Mutations in a minibinder against a Burkholderiaceae chitinase

Target chitinase: MADPLLTAAQLRTVMPNAGARADVFAPILADVLLFRQINTPARIAAFLAQVGHESGQLRFLRELWGPTPAQRGYEGRADLGNTQPGDGKRFLGRGLVQITGRANYRACGIELGLDLEAQPELLEQPVHAVASAAWFWLRGGLNRFADQDTDAAFVELTRRINGGTNGIDDRRALWSRARAVLATHVGVTTP

Starting binder, 88 residues: MKNLTKAERQTAAAIEYFAKQLVRARKHYEQRVKDAIRDHENGETAEEFEGLTFEEVLKKIFAYYIWELVHIYRMFLYTLAWIKAQAQ

Here is the predicted structure of the unmutated complex.
Amino acid sequence: MADPLLTAAQLRTVMPNAGARADVFAPILADVLLFRQINTPARIAAFLAQVGHESGQLRFLRELWGPTPAQRGYEGRADLGNTQPGDGKRFLGRGLVQITGRANYRACGIELGLDLEAQPELLEQPVHAVASAAWFWLRGGLNRFADQDTDAAFVELTRRINGGTNGIDDRRALWSRARAVLATHVGVTTP
Amino acid sequence: MKNLTKAERQTAAAIEYFAKQLVRARKHYEQRVKDAIRDHENGETAEEFEGLTFEEVLKKIFAYYIWELVHIYRMFLYTLAWIKAQAQ
Repeated sequence: MADPLLTAAQLRTVMPNAGARADVFAPILADVLLFRQINTPARIAAFLAQVGHESGQLRFLRELWGPTPAQRGYEGRADLGNTQPGDGKRFLGRGLVQITGRANYRACGIELGLDLEAQPELLEQPVHAVASAAWFWLRGGLNRFADQDTDAAFVELTRRINGGTNGIDDRRALWSRARAVLATHVGVTTP
Repeated sequence: MKNLTKAERQTAAAIEYFAKQLVRARKHYEQRVKDAIRDHENGETAEEFEGLTFEEVLKKIFAYYIWELVHIYRMFLYTLAWIKAQAQ
């Protein structure tokens, strides 16, 4: 068996605020990222930076519902598929990358083999949180930006995930630490 | 109705889910074998298998299937560990 792609200690170096959550997530991340071909130092570093920012360094797997004015805007949004009463709250952001909206939950559920329309809370389970983040990443073709391993590509990757550059300084700090931690890793490619 | 604890309900759901994932992995394997046989009978080779003999292709498809089974089992074990931690 090859060395693990990512240890809890390495994950805590990248995400110092993760605490004990690094022990839960590191083996899951290592396994899922390898299996899903997010499997080179450049790909893993970019993935961890974006996931770290989006999840508050693994601390938040569900958005806190107020609702805020922005969250009230989820209700009735056709592009999210939130066409039934209560859909805005029911399909609020969950997982490591905040999967939002009935349509996205359904599409994610098809890939993961889960009925996420009936049980959206399943995305708060660590295995599903990681698997859904990998699904989102691969659906978006984000490996091609990570492979460039440049700041310009990382900024474009941020736009693809966030719709803009919110939090870019935090994402860059996470990315810098992740690149340093993974600099000596050899990517593993399997069948 | 039986009064299962939350952890017991989650464990039963996990068993059901991961058993389904094993069935999906097997169906994926079976389809890839069928596609490889059809391609070989037609003198064709999928891009991902360029340069391999037919026997090497079948071995690689089987190795991926075994890897997928191991992956599914590990995800099951991580889920059980998480359920146990939540129950404490």

The site is a largely helical surface of the target. Binder helix 1 lies along target residues I110 to L114, while helix 2 crosses a hydrophobic patch formed by target I28, V32, L34, F35 and V127, with the acidic D31 in its midst. All structures and binding outcomes here come from computation, and none is measured. Every mutation is in the binder, and each design is compared with its parent, the best design up to that point.

1. The binder is changed by Q21S, Y64F and M75E, and predicted binding is impaired. M75 rests on target I28, D31, V32 and V127, whereas E75 keeps only V127 and brings a negative charge close to D31. Repulsion and lost packing are the likely cause, since F64 still meets target F35 and Q21 has little contact to lose. The parent stays.

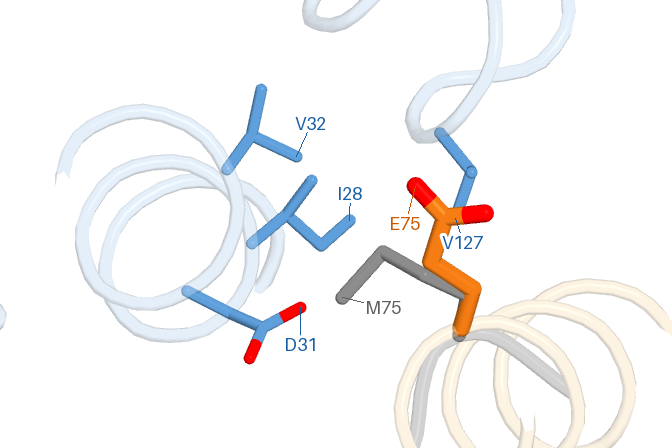
M75E near target I28, D31, V32 and V127, with the old side chain gray, the new one orange and target residues blue. Dashes in these pictures mark polar contacts in a single prediction; only those that persist from model to model count as bonds in the text.

2. For the Y17S, K59E and Y78I variant, the predicted result is a gain over the parent. S17 keeps the hydrogen bond to the backbone of target L112 and still lies against G113 and L114, though it no longer reaches H128. I78 trades target P27 for V127 while holding I28, so a compact aliphatic side chain may suit this patch. Position 59 is away from the interface. No single mutation can be credited, and all three pass into the new parent.

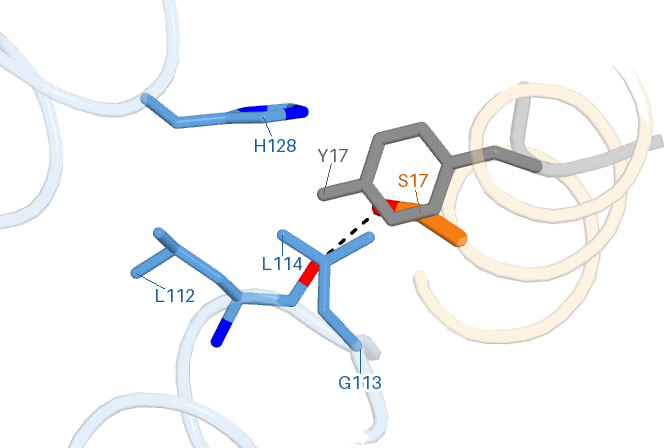
Y17S near target L112, G113, L114 and H128.

3. Carrying R26E, F49Y and E56Q, the binder is expected to attach about as firmly as the parent. None of these positions has a lasting contact with the target, before or after. Binder K60 gains a hydrogen bond to the backbone of target P191 without evident benefit, and the mutations are dropped.

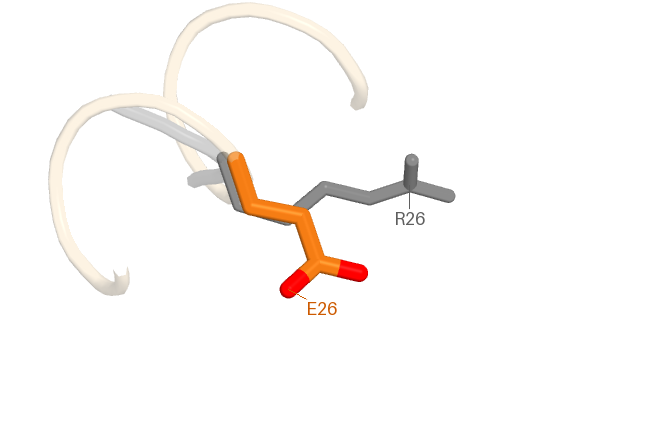
R26E, with no target residue near enough to draw.

4. Set against the parent, the Q10E, E56Q and V57I variant is indistinguishable in modelled binding. Q10 only grazes target L122 and Q125, and E10 is similarly loose, adding a faint contact with Q119. Positions 56 and 57 on helix 2 do not engage the target. The parent is unchanged.

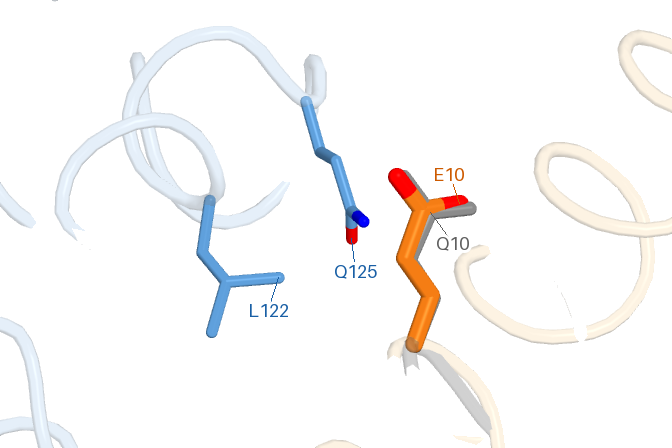
Q10E near target L122 and Q125.

5. With R24D and E68H, predicted binding weakens. R24 reaches from helix 1 to hydrogen bond with the backbone of target I110 and E111. Aspartate is much shorter, cannot donate to backbone carbonyls, and loses contact. H68 lies against target F35 just as E68 does, which makes position 24 the likelier cause. Neither mutation is kept.

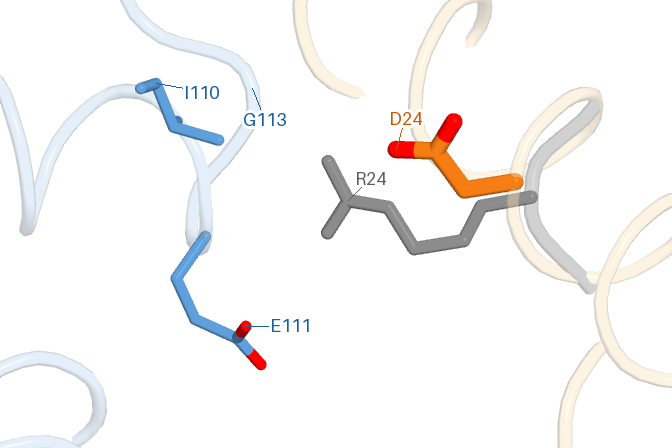
R24D near target I110, E111 and G113.

6. The N3G, W67F and L77M variant is computed to be on a par with the parent. F67 covers target L34, F35 and P191 as W67 does and also meets T190, suggesting that a smaller aromatic ring is enough here. Positions 3 and 77 lie outside the interface. The parent stays.

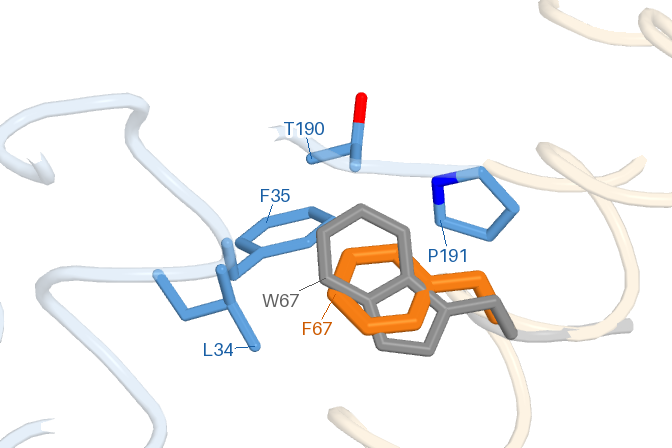
W67F near target L34, F35, T190 and P191.

7. Carrying Q10E and V70N, the binder is predicted to attach more firmly. E10 now settles against target L122, which Q10 only brushes, while position 70 has no stable target contact with either side chain. Q10E brings no gain in design 4, so the benefit may depend on V70N or on the pair, and the contacts do not explain it well. This design becomes the parent.

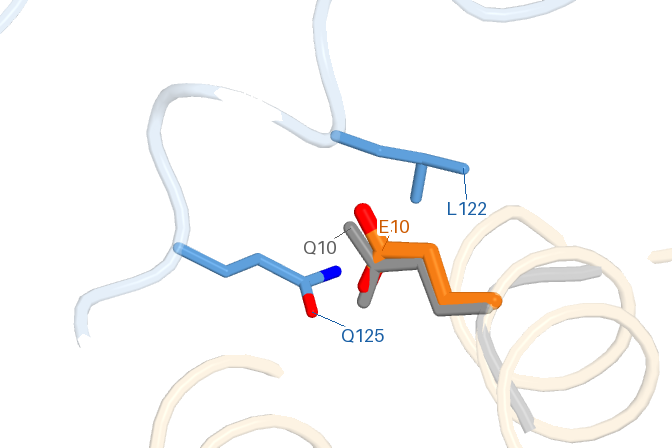
Q10E beside target L122 and Q125.

8. The R9L, R74Q and M75Y variant is far inferior to the parent in modelled binding. Neutral Q74 loses the salt bridge that R74 makes with target D31. Y75 leaves target I28 and D31, lying instead against V127, H128 and A131 and hydrogen bonding to H128. Position 9 only skims target Q119 either way. Loosening the hold on D31 from two positions plausibly outweighs the new bond, and the design is discarded.

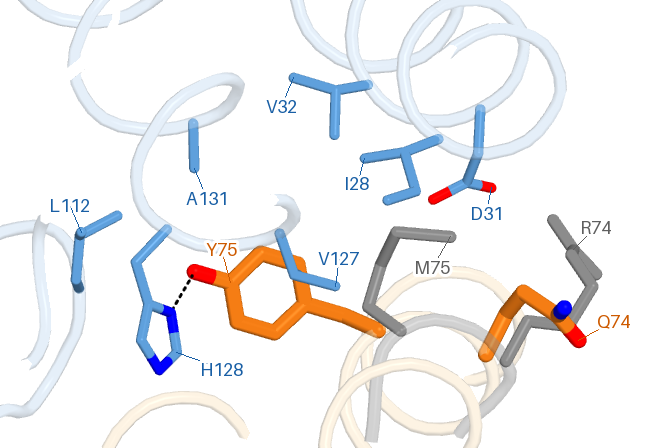
M75Y and R74Q among target I28, D31, V32, L112, V127, H128 and A131.

9. The mutations E10Q and A13S have no net effect on predicted binding. Going back to Q10 loosens the contact with target L122, while S13 forms a hydrogen bond to target Q119, which alanine barely reaches. The two may offset each other, or both may matter little. The parent keeps E10 and A13.

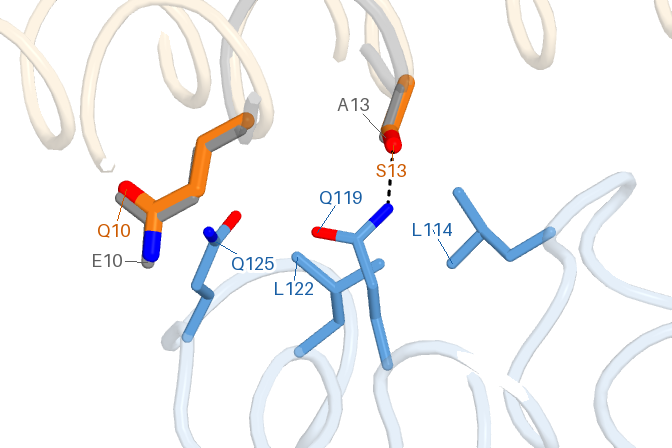
A13S and E10Q near target L114, Q119, L122 and Q125.

10. For Y29F, E30K and K60R, the computed result is parity with the parent. R60 rests against target P191 as K60 does, consistent with either long basic side chain serving there. Positions 29 and 30 on helix 1 stay clear of the target. None is carried forward.

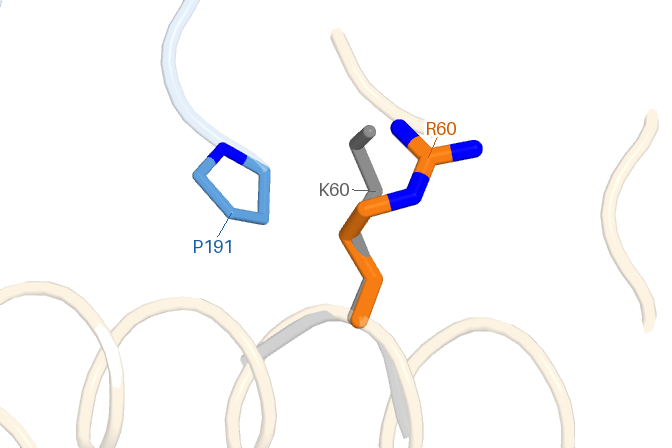
K60R beside target P191.

11. Carrying A13M and E16V, the binder is expected to hold the target about equally well. The longer M13 packs against target Q119 and L122, and binder E10 gains a hydrogen bond to target Q125, while V16 gives up a marginal contact with target G113. Extra contact along this edge of the site seems to count for little, and the parent stays.

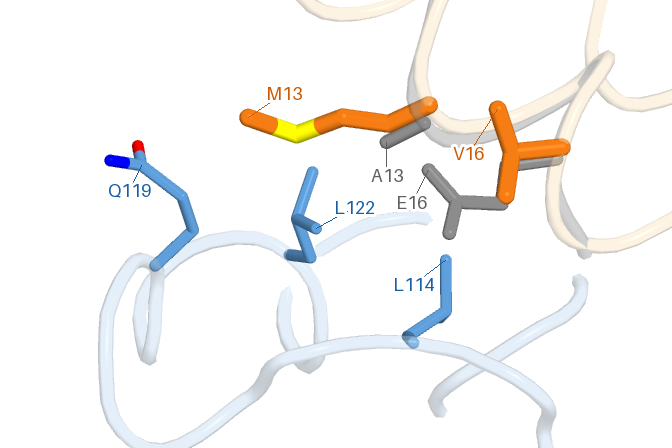
A13M and E16V near target L114, Q119 and L122.

12. Compared with the parent, the E68N and I78L variant is inferior in predicted binding. N68 still meets target F35, but L78 makes only glancing contact with target I28 and V127, where I78 sits snugly. Leucine branches farther from the backbone and may fit this spot less well, though E68N could also contribute. Both are dropped.

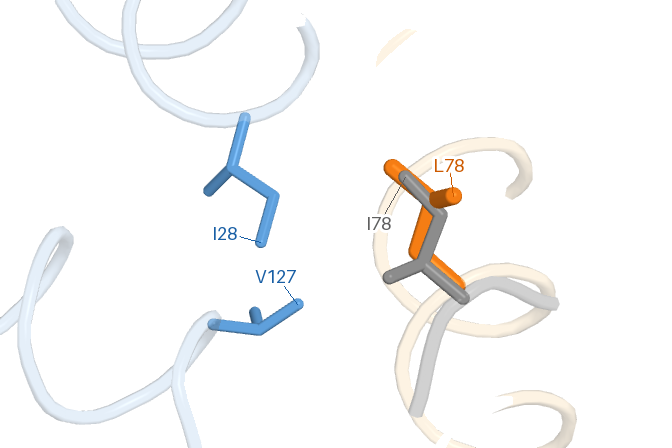
I78L near target I28 and V127.

13. The binder is changed by E16P and M75E, and predicted binding is severely impaired. No reliable bound structure emerges, so the new contacts cannot be read. Proline may disrupt helix 1 at a position that hardly meets the target, and glutamate would again replace the packing of M75 with an acid near target D31. The parent stays.

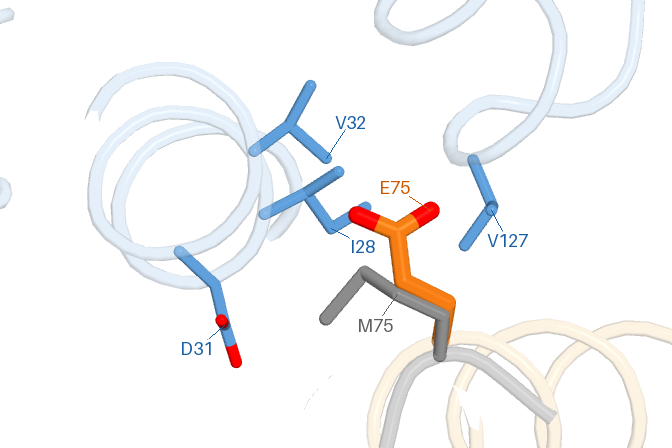
M75E near target I28, D31, V32 and V127, with the variant laid onto the parent's pose.

14. For the H71V, W82S and I83V variant, the modelled result is a large loss. H71 hydrogen bonds to target D31 and lies against V32 and F35, whereas V71 scarcely reaches D31. S82 loses all the packing of W82 on target V24, Q125 and P126. Position 83 remains peripheral, and binder R24 ends up near the like-charged target R36. Removing two well-packed rings probably explains the loss, in unknown shares. The design is discarded.

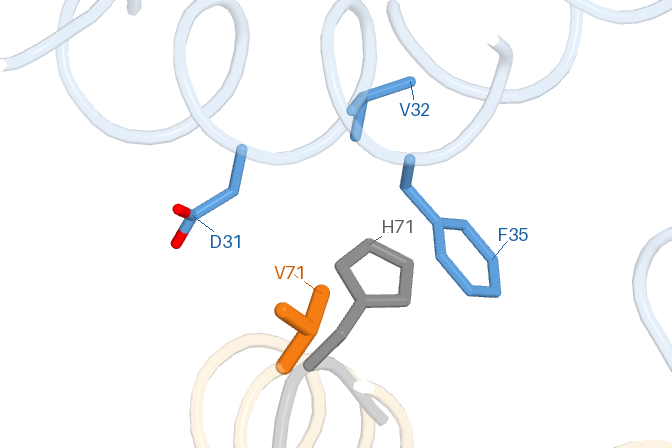
H71V near target D31, V32 and F35.

15. Carrying W67F and K84E, the binder is predicted to attach with much the same firmness. F67 keeps the contacts of W67 with target L34, F35, T190 and P191, and position 84 is off the interface. As in design 6, either aromatic residue appears adequate. The parent retains W67 and K84.

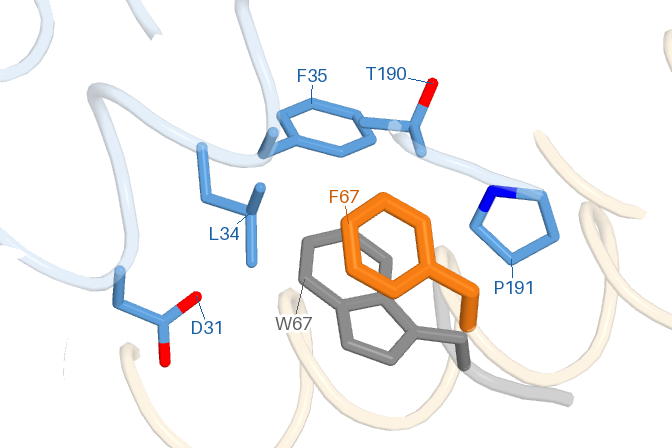
W67F near target D31, L34, F35, T190 and P191.

16. The R24M, T79H and I83H variant falls far below the parent in computed binding. Methionine is long but cannot make the hydrogen bonds of R24 to the backbone of target I110 and E111. Positions 79 and 83 have little contact before or after, yet binder I78 slips off target V127 and binder W82 off target V24. Both the lost bonds and a shift of helix 2 may contribute. The parent stays.

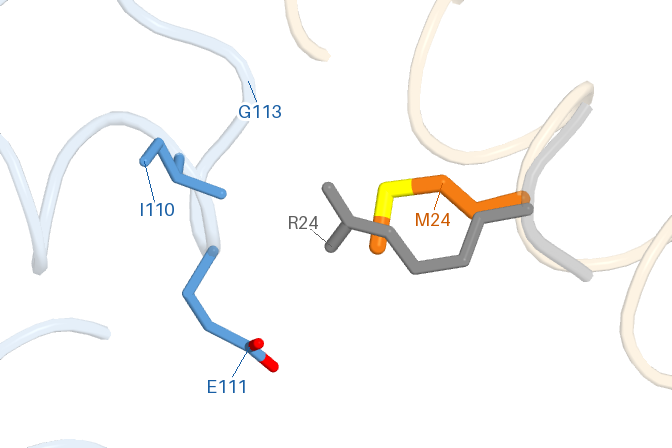
R24M near target I110, E111 and G113.

17. With Y64F, E68P and I78T, predicted binding declines. F64 moves from target T190 to P191, which binder K60 no longer contacts. P68 still meets target F35, and T78 still meets target I28 and V127, so the contacts say little about the cause. Proline may strain helix 2, and threonine offers a hydrophobic patch less than isoleucine does. None is kept.

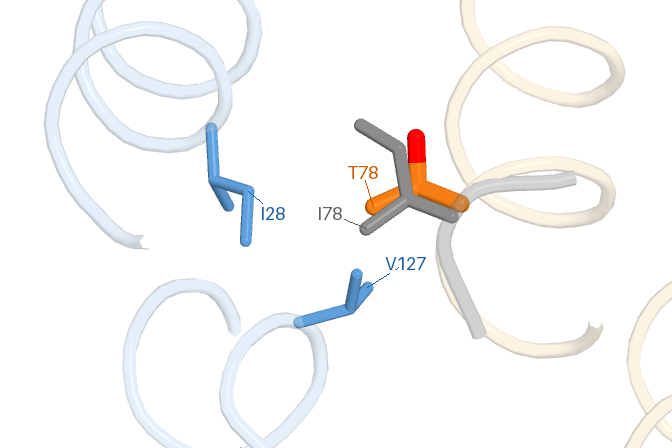
I78T near target I28 and V127.

18. For the R24L, E68L and M75L variant, the prediction is a large loss relative to the parent, with the binder in a different pose. L24 lacks the hydrogen bonds to target I110 and E111, L68 moves from target F35 to E111, and L75 leaves target I28, D31 and V127 for F35, L112 and A131. These contacts reflect movement of the whole binder, so no one leucine can be blamed. The parent stays.

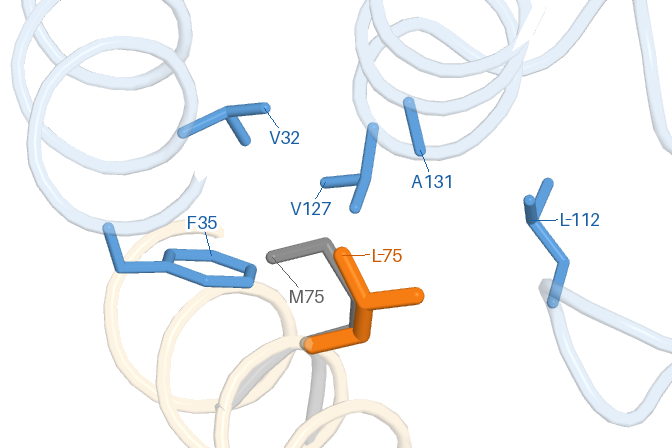
M75L near target V32, F35, L112, V127 and A131, with the parent laid onto the new pose.

Design 7 is the best overall. It carries Q10E, Y17S, K59E, V70N and Y78I, has a confidently modelled interface, and is predicted to bind better than the starting binder.

Final binder: MKNLTKAERETAAAIESFAKQLVRARKHYEQRVKDAIRDHENGETAEEFEGLTFEEVLEKIFAYYIWELNHIYRMFLITLAWIKAQAQ

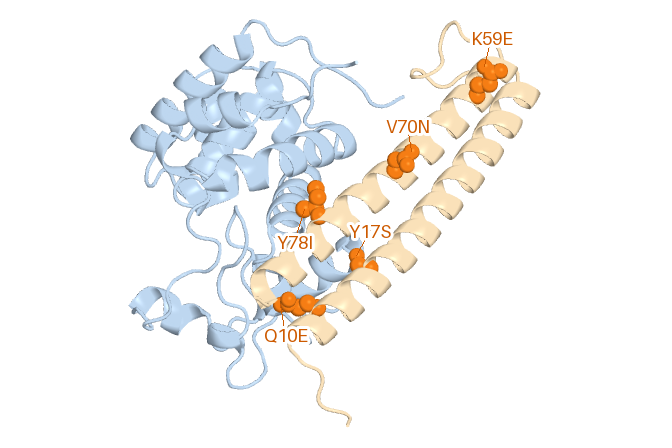
The final complex, with the target pale blue, the binder pale orange and side chains that differ from the start as orange spheres.

The predictions favor a binder that holds target D31 and covers the hydrophobic surface around it. On helix 2, that means a hydrogen-bonding histidine at 71, a salt-bridging arginine at 74 and a flexible, nonpolar methionine at 75. Isoleucine at 78 suits target I28 and V127, tryptophan at 82 covers target V24, Q125 and P126, and either tryptophan or phenylalanine at 67 covers target L34 and F35. On helix 1, they favor arginine at 24 for the backbone of target I110 and E111, and a small serine at 17 is enough to bond to that of L112.

The predictions disfavor an acid near target D31, small residues at 71 and 82, proline within the helices, and the replacements tried for R24 and M75. Every design that replaces E68 also fares worse, for no clear reason. Since mutations always come in groups, these preferences are inferences about individual positions.